# Mutations in an antibody Fv modelled against an archaeal MoaD/ThiS family protein

The target is a MoaD/ThiS family protein from Archaea.

Target sequence (residues unprefixed): MLVKVRAFAQFREILGKEMDMNIPEGSTVLSLLRSIGASSPAFREQAFAGSGGPNDYILLMINRKRIDPLNDLSILLNEGDELAIFPPVAGG

Starting Fv (heavy chain H: and light chain L:, each numbered sequentially): VH: EVQLVESGGGLVQPGGSLRLSCAASGFTNTDLAVHWVRQAPGKGLEWVARIHPKYQIMRYADSVKGRFTISADTSKNTAYLQMNSLRAEDTAVYYCARNVEVDGEEVDAMGYWGQGTLVTVSS VL: DIQMTQSPSSLSASVGDRVTITCRASQDLYLSGRNRLAWYQQKPGKAPKLLIYWASSLHSGVPSRFSGSGSGTDFTLTISSLQPEDFATYYCQQNKTIPLTFGQGTKVEIK

Co-folded model of the target and the binder:
Amino acid sequence: MLVKVRAFAQFREILGKEMDMNIPEGSTVLSLLRSIGASSPAFREQAFAGSGGPNDYILLMINRKRIDPLNDLSILLNEGDELAIFPPVAGG
Amino acid sequence: EVQLVESGGGLVQPGGSLRLSCAASGFTNTDLAVHWVRQAPGKGLEWVARIHPKYQIMRYADSVKGRFTISADTSKNTAYLQMNSLRAEDTAVYYCARNVEVDGEEVDAMGYWGQGTLVTVSS
Amino acid sequence: DIQMTQSPSSLSASVGDRVTITCRASQDLYLSGRNRLAWYQQKPGKAPKLLIYWASSLHSGVPSRFSGSGSGTDFTLTISSLQPEDFATYYCQQNKTIPLTFGQGTKVEIK
């Protein structure tokens, strides 16, 4: 199934503005983020905790709806979904 | 021997479509990214698109986004560029290229290139 | 987008000359421990050939007379003693940010 991923702010320098991904049916937000991290060491260094999950202060949206990076990573993705990834804003 | 061979170029009218193929042979690692790069007559190099076959991640230049689709069939060790809604400015030699690997790390530099296929978009 | 500017656009040189080509990026190319800059050689009617990756690493099979240097935004390709087979066009390319972008090229001609 085809999904679109958009990166914002400093993640645009690492990932570019947007990418298309062809992922297996049954893929989750977590499996998608792990696939991006495996393909981009720079993204992995900035976005992931040492446990292999994303840092809890990055912002994620599916189809313009904010999701909780701690509790919503098992959400299944569907054909045509758009994931937006934003860097942390709270520390600054 | 490592080899990339492009095919599918030709003459097409504006608004037409072509599908380019990039057949790879002799590669030990077939998961490395594949690029399409074009060169208009007498001009420099322009990056067009990239696919990571392992991760199925596709990227496009803004000038082709929405018109061109890159894909890869890992069972055939072949990448494709579907070009729709072609314009005169898409006239170029189209090269496929593949990233190198050094000490088990993929390097984002195009170490392998085909000889190119000419696409001419003319009324 | 990161713009890549090469200088000079062309040069004339003799066999045995030391040739220097510069490449300037509109943004810093350092990312994850590497300067994300490559150099390519292209002869007329032929595909490009990779010379240098990560700004200064020599690609396998490339003669040692080719070297790359620089960091951040300013990079240099040097040919220490120009050979007859080195008359070509040279391109730099950034690999930090999509879209990947090339310099406009530098043509090295026989004097």

None of these binders has been made or assayed; all structures and binding effects are computed predictions.

## L:Ser32 to Pro and L:Ile98 to Val

L:Ser32 in CDR-L1 grazes Pro41, Ala42 and Glu45, and L:Ile98 in CDR-L3 grazes Leu15 and Gly16. There is reason to expect that mutating them to Pro and Val makes binding weaker. The variant cannot be placed reliably on the target. Proline restricts the backbone and valine shortens the side chain, but their effects cannot be separated. The starting Fv remains the working design.

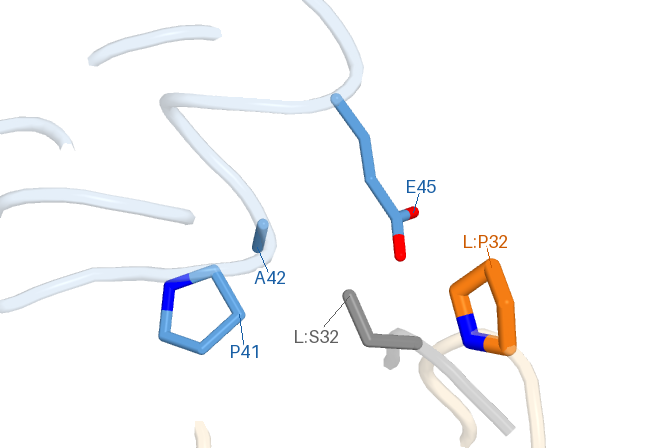
L:Ser32 to Pro, overlaid on the earlier pose near Pro41, Ala42 and Glu45, with the old side chain gray, the new one orange and target residues blue. Throughout, dashed lines are the polar contacts of just the one model drawn; the discussion ignores those that don't recur across predictions.

## L:Ile98 to Phe

L:Ile98, at the edge of Leu15 and Gly16, now changes alone to Phe. Following this mutation, the complex shows greatly improved predicted binding. The ring only brushes Leu15, and H:Arg59 stops resting against that residue. A larger nonpolar group may suit the leucine's surroundings, but the contacts do not explain so large a gain. This becomes the working design.

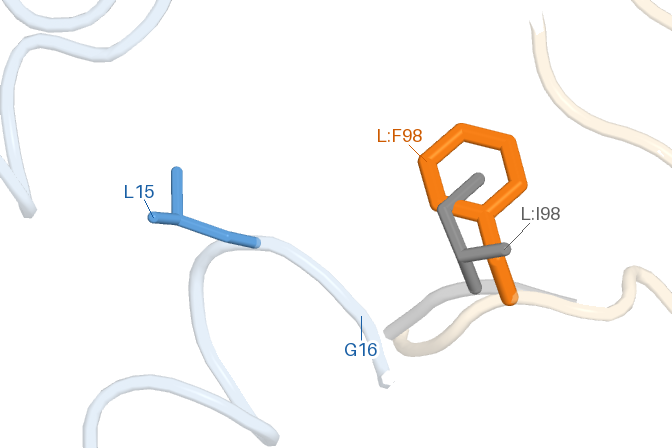
L:Ile98 to Phe beside Leu15 and Gly16.

## H:Ile57 to Tyr

H:Ile57 in CDR-H2 lies against Met19 and Met21 on a target strand. The Tyr variant shows sharply reduced predicted binding. No dependable pose emerges, possibly because a rigid, hydroxyl-bearing ring fits the methionines less well than isoleucine. The mutation is dropped.

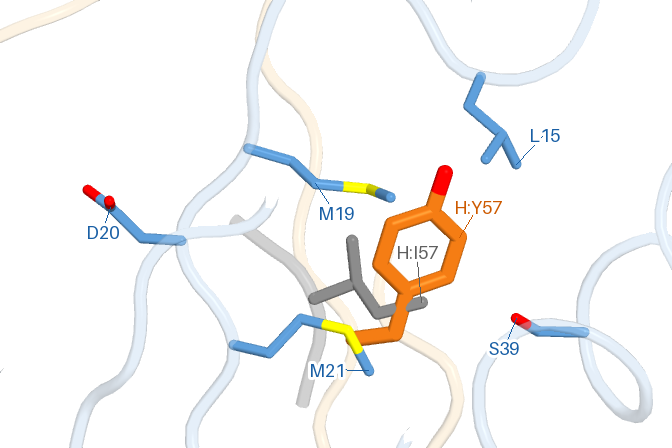
H:Ile57 to Tyr near Met19, Met21 and Ser39.

## L:Thr97 to Asn

L:Thr97 in CDR-L3 makes marginal contact with Arg12 and Glu13 in a target helix. After its mutation to Asn, the binder is expected to gain affinity over the working design. Asn hydrogen-bonds to the backbone of Arg12 and Gly16 and leans on Glu13, while L:Lys96 loses its salt bridge to Glu13. The amide probably reaches backbone groups that the shorter threonine cannot. L:Asn97 is carried forward.

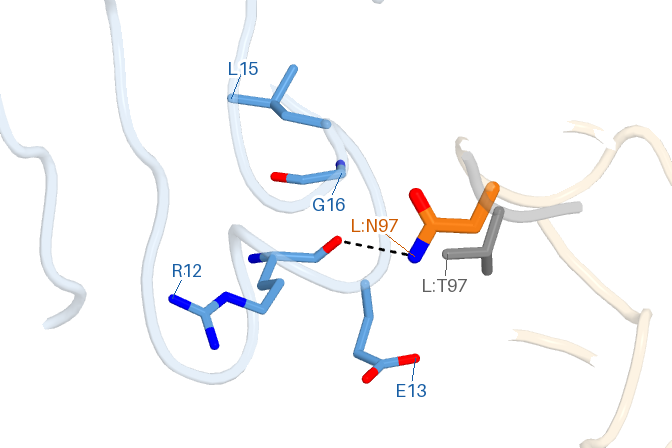
L:Thr97 to Asn among Arg12, Glu13, Leu15 and Gly16.

## H:Met58 to Val and H:Arg59 to Lys

In CDR-H2, H:Met58 pairs its backbone with Asp20 and contacts Asp20 and Met21. H:Arg59 hydrogen-bonds to the Leu15 backbone and covers Met19. There is reason to expect that mutating them to Val and Lys makes binding much weaker. The variant's position is uncertain. Branching at H:58 might disturb the pairing, or lysine might reproduce arginine's contacts poorly. Neither mutation is kept.

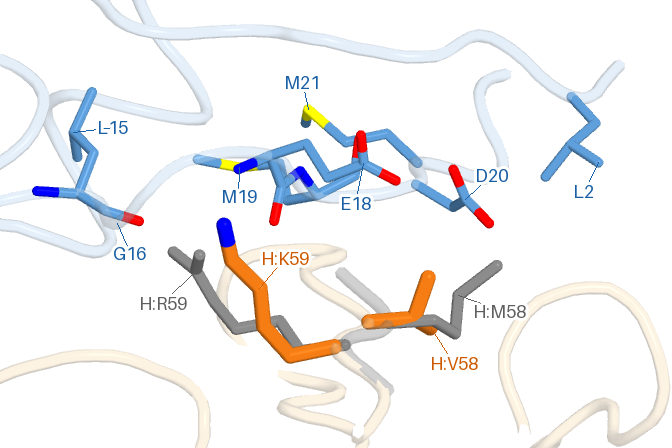
H:Met58 to Val and H:Arg59 to Lys, overlaid on the earlier pose near Leu15, Met19, Asp20 and Met21.

## H:Ile57 to Phe

Phe replaces H:Ile57 at its contact with Met19 and Met21. Following this mutation, the complex shows severely impaired predicted binding. Again there is no reliable pose. Since Phe lacks tyrosine's hydroxyl, the ring's size or shape is the likelier obstacle. Isoleucine stays.

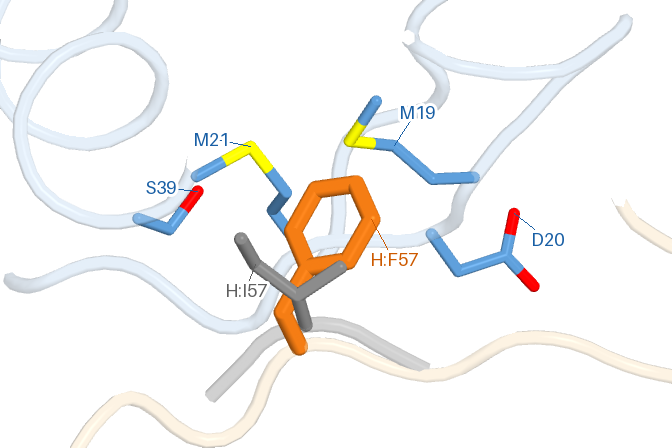
H:Ile57 to Phe, overlaid on the earlier pose near Met19 and Met21.

## H:Ile57 to Val

H:Ile57, still against both methionines, is shortened by one carbon to Val. This variant shows greatly reduced predicted binding. Valine contacts the same residues, so the contacts alone do not account for the loss. Together with the aromatic variants, the result suggests a site that needs a close fit, which valine underfills. The working design is unchanged.

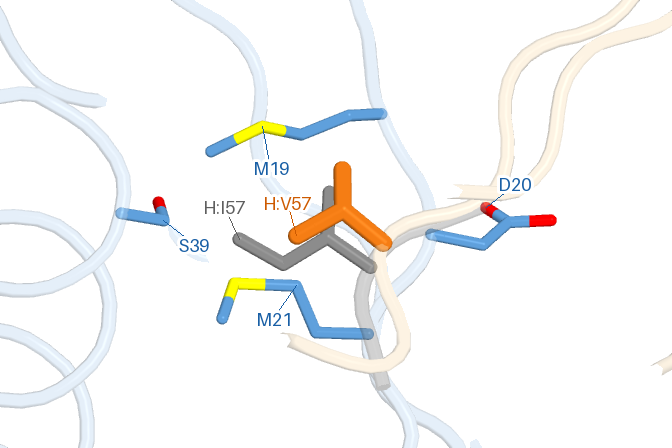
H:Ile57 to Val beside Met19 and Met21.

## H:Ile57 to Tyr with L:Asn97 present

Tyr again replaces H:Ile57 over Met19 and Met21, now in the design carrying L:Asn97. After this mutation, the binder is expected to lose much affinity relative to the working design. Its placement is again unresolved, so the light-chain change does not appear to offset a poor fit here. The mutation is discarded.

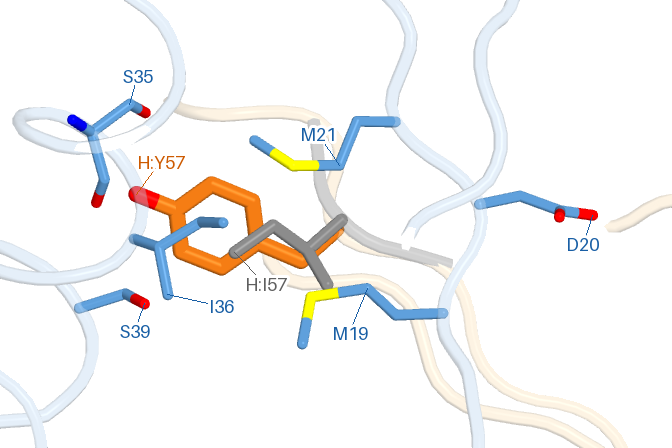
H:Ile57 to Tyr, overlaid on the earlier pose near Met19, Met21, Ile36 and Ser39.

## H:Arg59 to Trp and L:Asn97 to Trp

H:Arg59 engages the Leu15 backbone and Met19, while L:Asn97 bonds to the Arg12 and Gly16 backbone and contacts Glu13. There is reason to expect that mutating both to Trp makes binding weaker. H:Trp59 preserves arginine's contacts. L:Trp97 lies against Arg12, Glu13 and Lys17 without the hydrogen bonds, and framework residue H:Lys65 leaves Glu18. The lost bonds are a plausible cause, although neither mutation is isolated. Both are dropped.

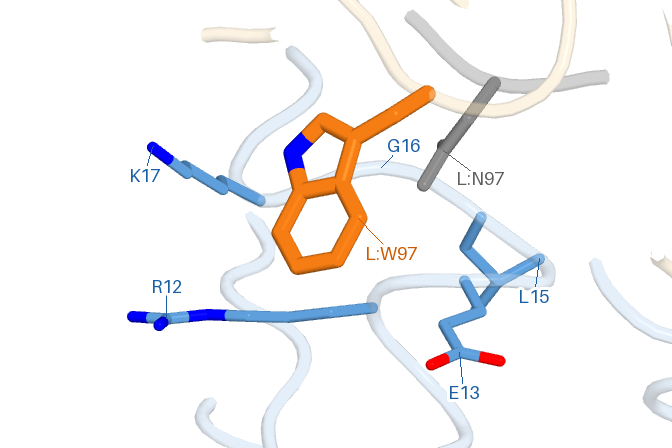
L:Asn97 to Trp near Arg12, Glu13, Gly16 and Lys17.

## H:His52 to Asp and L:Pro99 to Val

Neither H:His52 in CDR-H2 nor L:Pro99 in CDR-L3 contacts the target consistently. Following their mutation to Asp and Val, the complex shows improved predicted binding. H:Asp52 just reaches Ser39, and L:Val99 just reaches Gly16. H:Tyr55 gains contact with Ser35, and both L:Leu31 and L:Asn97 settle against Ile14, although the Asn side chain loses its bonds to Arg12 and Gly16. The benefit may come from this resettling of the loops and cannot be assigned to either mutation. Both enter the working design.

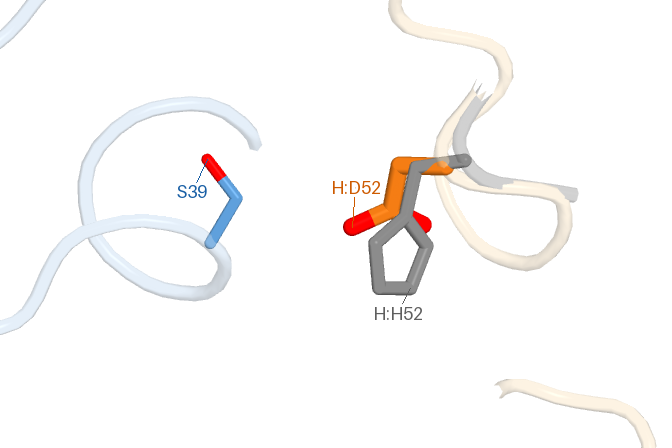
H:His52 to Asp near Ser39.

## H:Tyr55 to Ser

H:Tyr55 in CDR-H2 rests on Ser35, Ala38 and Ser39 along a target helix. The Ser variant shows greatly reduced predicted binding. Serine only skims Asn22, Ser35 and Ser39. H:Met58 gains contact with Met21 and Asn22, while L:Phe98 loses Leu15. The helix's small side chains probably leave a surface that a ring can cover and serine cannot. Tyrosine is retained.

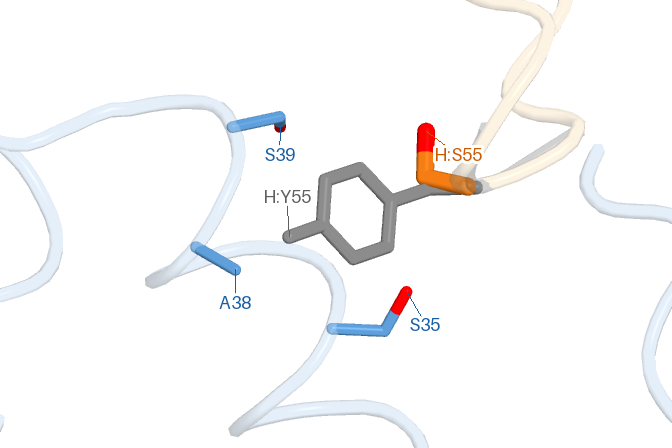
H:Tyr55 to Ser beside Ser35, Ala38 and Ser39.

## H:Gln56 to Ala and L:Ser32 to Gly

H:Gln56 in CDR-H2 contacts Asn22 and pairs with its backbone, while L:Ser32 grazes Ala42. After their mutation to Ala and Gly, the binder is expected to lose affinity relative to the working design. Alanine keeps both interactions with Asn22, glycine has no lasting contact, and L:Asn97 slips off Ile14. A smaller side chain at H:56 or a looser CDR-L1 could be responsible. Neither mutation is kept.

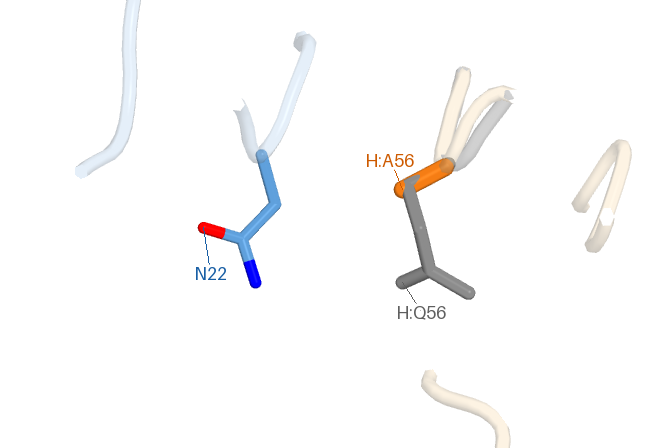
H:Gln56 to Ala beside Asn22.

## L:Asn97 to Glu

L:Asn97 now sits against Ile14 and Gly16, with a backbone-to-backbone hydrogen bond to Gly16. There is reason to expect that mutation to Glu makes binding weaker. Glutamate holds no steady contact. L:Leu31 moves from Ile14 to Glu13, H:Lys65 leaves Glu18, and H:Tyr55 trades Ser35 for a bond to the Ala38 backbone. A negative charge probably suits neither nearby Glu13 nor the backbone carbonyls. Asparagine stays.

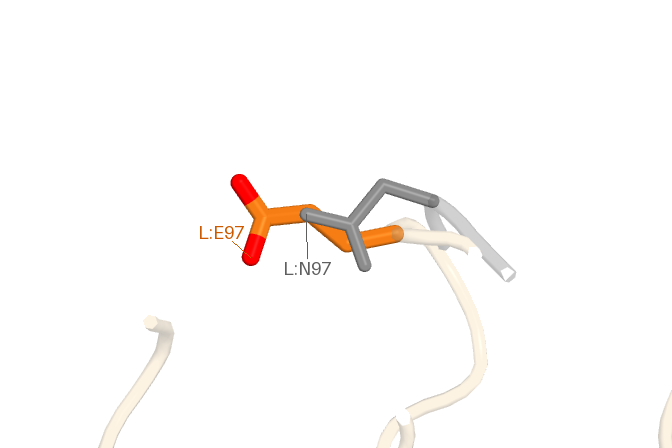
L:Asn97 to Glu, with the old binder overlaid on the new pose and no target residue close enough to draw.

## L:Phe98 to Tyr

In the working design, L:Phe98 lies against Leu15 and Ser40. Following mutation to Tyr, the complex shows essentially unchanged predicted binding. Tyrosine keeps these contacts and hydrogen-bonds to the Ser39 backbone, while H:Lys65 comes close to the like-charged Lys17. The shared ring seems to matter most, and repulsion or the cost of desolvating the hydroxyl may cancel the new bond. Phenylalanine is retained.

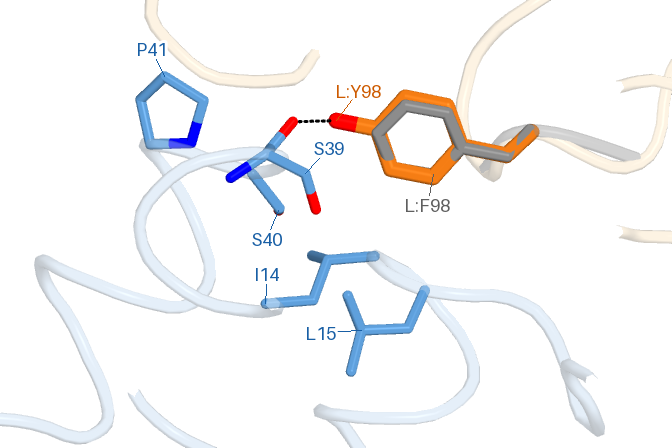
L:Phe98 to Tyr near Leu15, Ser39 and Ser40.

## H:Tyr55 to His

His replaces H:Tyr55 over Ser35, Ala38 and Ser39. This variant shows about the same predicted binding as the working design. Histidine loses Ser35 but still covers Ala38 and Ser39, which suggests that a smaller ring suffices where serine does not. The working design keeps tyrosine.

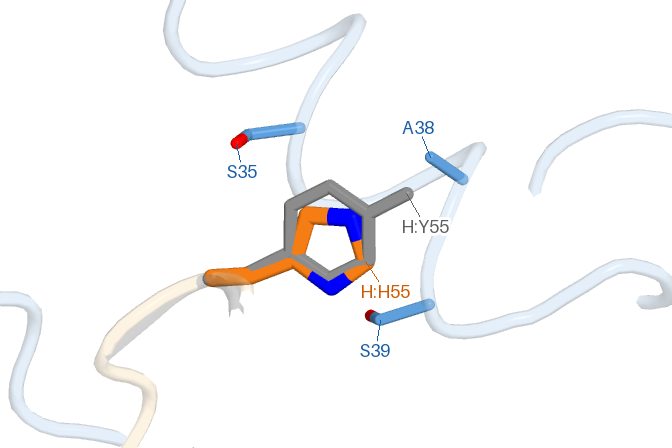
H:Tyr55 to His beside Ser35, Ala38 and Ser39.

## H:Tyr55 to Trp and H:Arg59 to Gly

H:Tyr55 covers Ser35, Ala38 and Ser39, and H:Arg59 engages the Leu15 backbone and Met19. After their mutation to Trp and Gly, the binder is expected to lose much affinity. Tryptophan keeps the helix contacts, but glycine loses touch with the target. H:Asp52 bonds to Ser39, and L:Lys96 and L:Asn97 bond to Glu13, while the L:Leu31–Ile14 and L:Phe98–Ser40 contacts and the L:Asn97–Gly16 backbone bond disappear. Removing arginine is the likelier cause, though it is not tested alone. Both mutations are dropped.

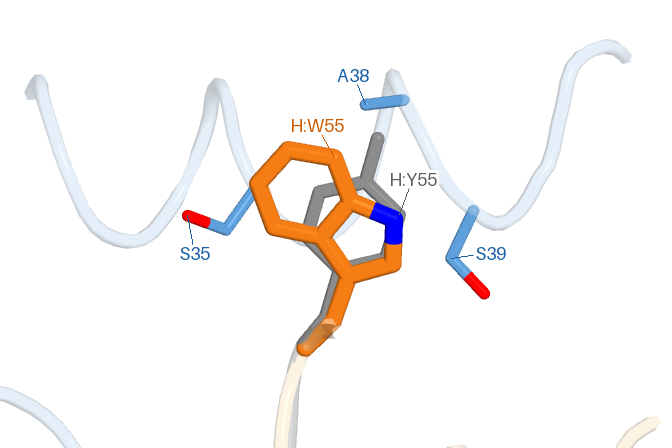
H:Tyr55 to Trp beside Ser35, Ala38 and Ser39.

## What the predictions favor

The best design carries H:Asp52, L:Asn97, L:Phe98 and L:Val99. It has a confidently modelled interface and far stronger predicted binding than the starting Fv.

Final sequence: VH: EVQLVESGGGLVQPGGSLRLSCAASGFTNTDLAVHWVRQAPGKGLEWVARIDPKYQIMRYADSVKGRFTISADTSKNTAYLQMNSLRAEDTAVYYCARNVEVDGEEVDAMGYWGQGTLVTVSS VL: DIQMTQSPSSLSASVGDRVTITCRASQDLYLSGRNRLAWYQQKPGKAPKLLIYWASSLHSGVPSRFSGSGSGTDFTLTISSLQPEDFATYYCQQNKNFVLTFGQGTKVEIK

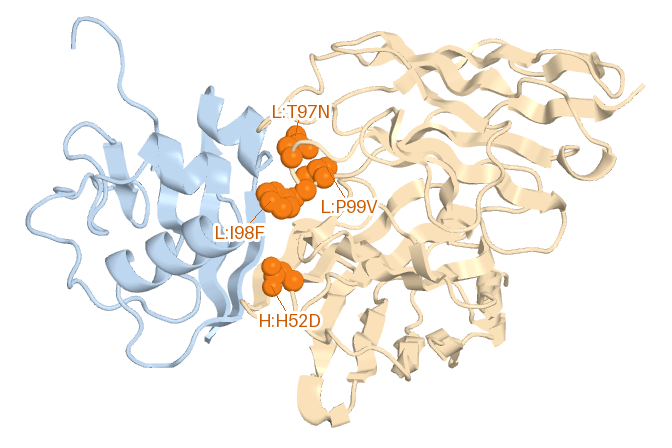
The final complex, with the target pale blue, the binder pale orange and the mutated side chains as orange spheres.

The predictions favor a CDR-H2 that pairs with the target strand, through the backbones of H:Gln56 and H:Met58 at Asn22 and Asp20. Between them, Ile is the preferred fit for Met19 and Met21. A ring at H:55, Tyr or His, covers Ala38 and Ser39. H:59 appears to need a side chain that both bonds to the Leu15 backbone and covers Met19, as Arg does, although it was only mutated in pairs.

On the light chain, the predictions favor Phe or Tyr at L:98 against Leu15 and Ser40, and a compact, neutral amide at L:97 beside Ile14 and Gly16. L:Leu31 adds nonpolar contact with Ile14 and Ala42. H:Asp52 and L:Val99 are supported only together.

The clearest choices to avoid are Val, Phe or Tyr at H:57, Ser at H:55 and Glu at L:97. An added hydrogen bond or salt bridge does not by itself improve predicted binding, particularly when existing packing is lost.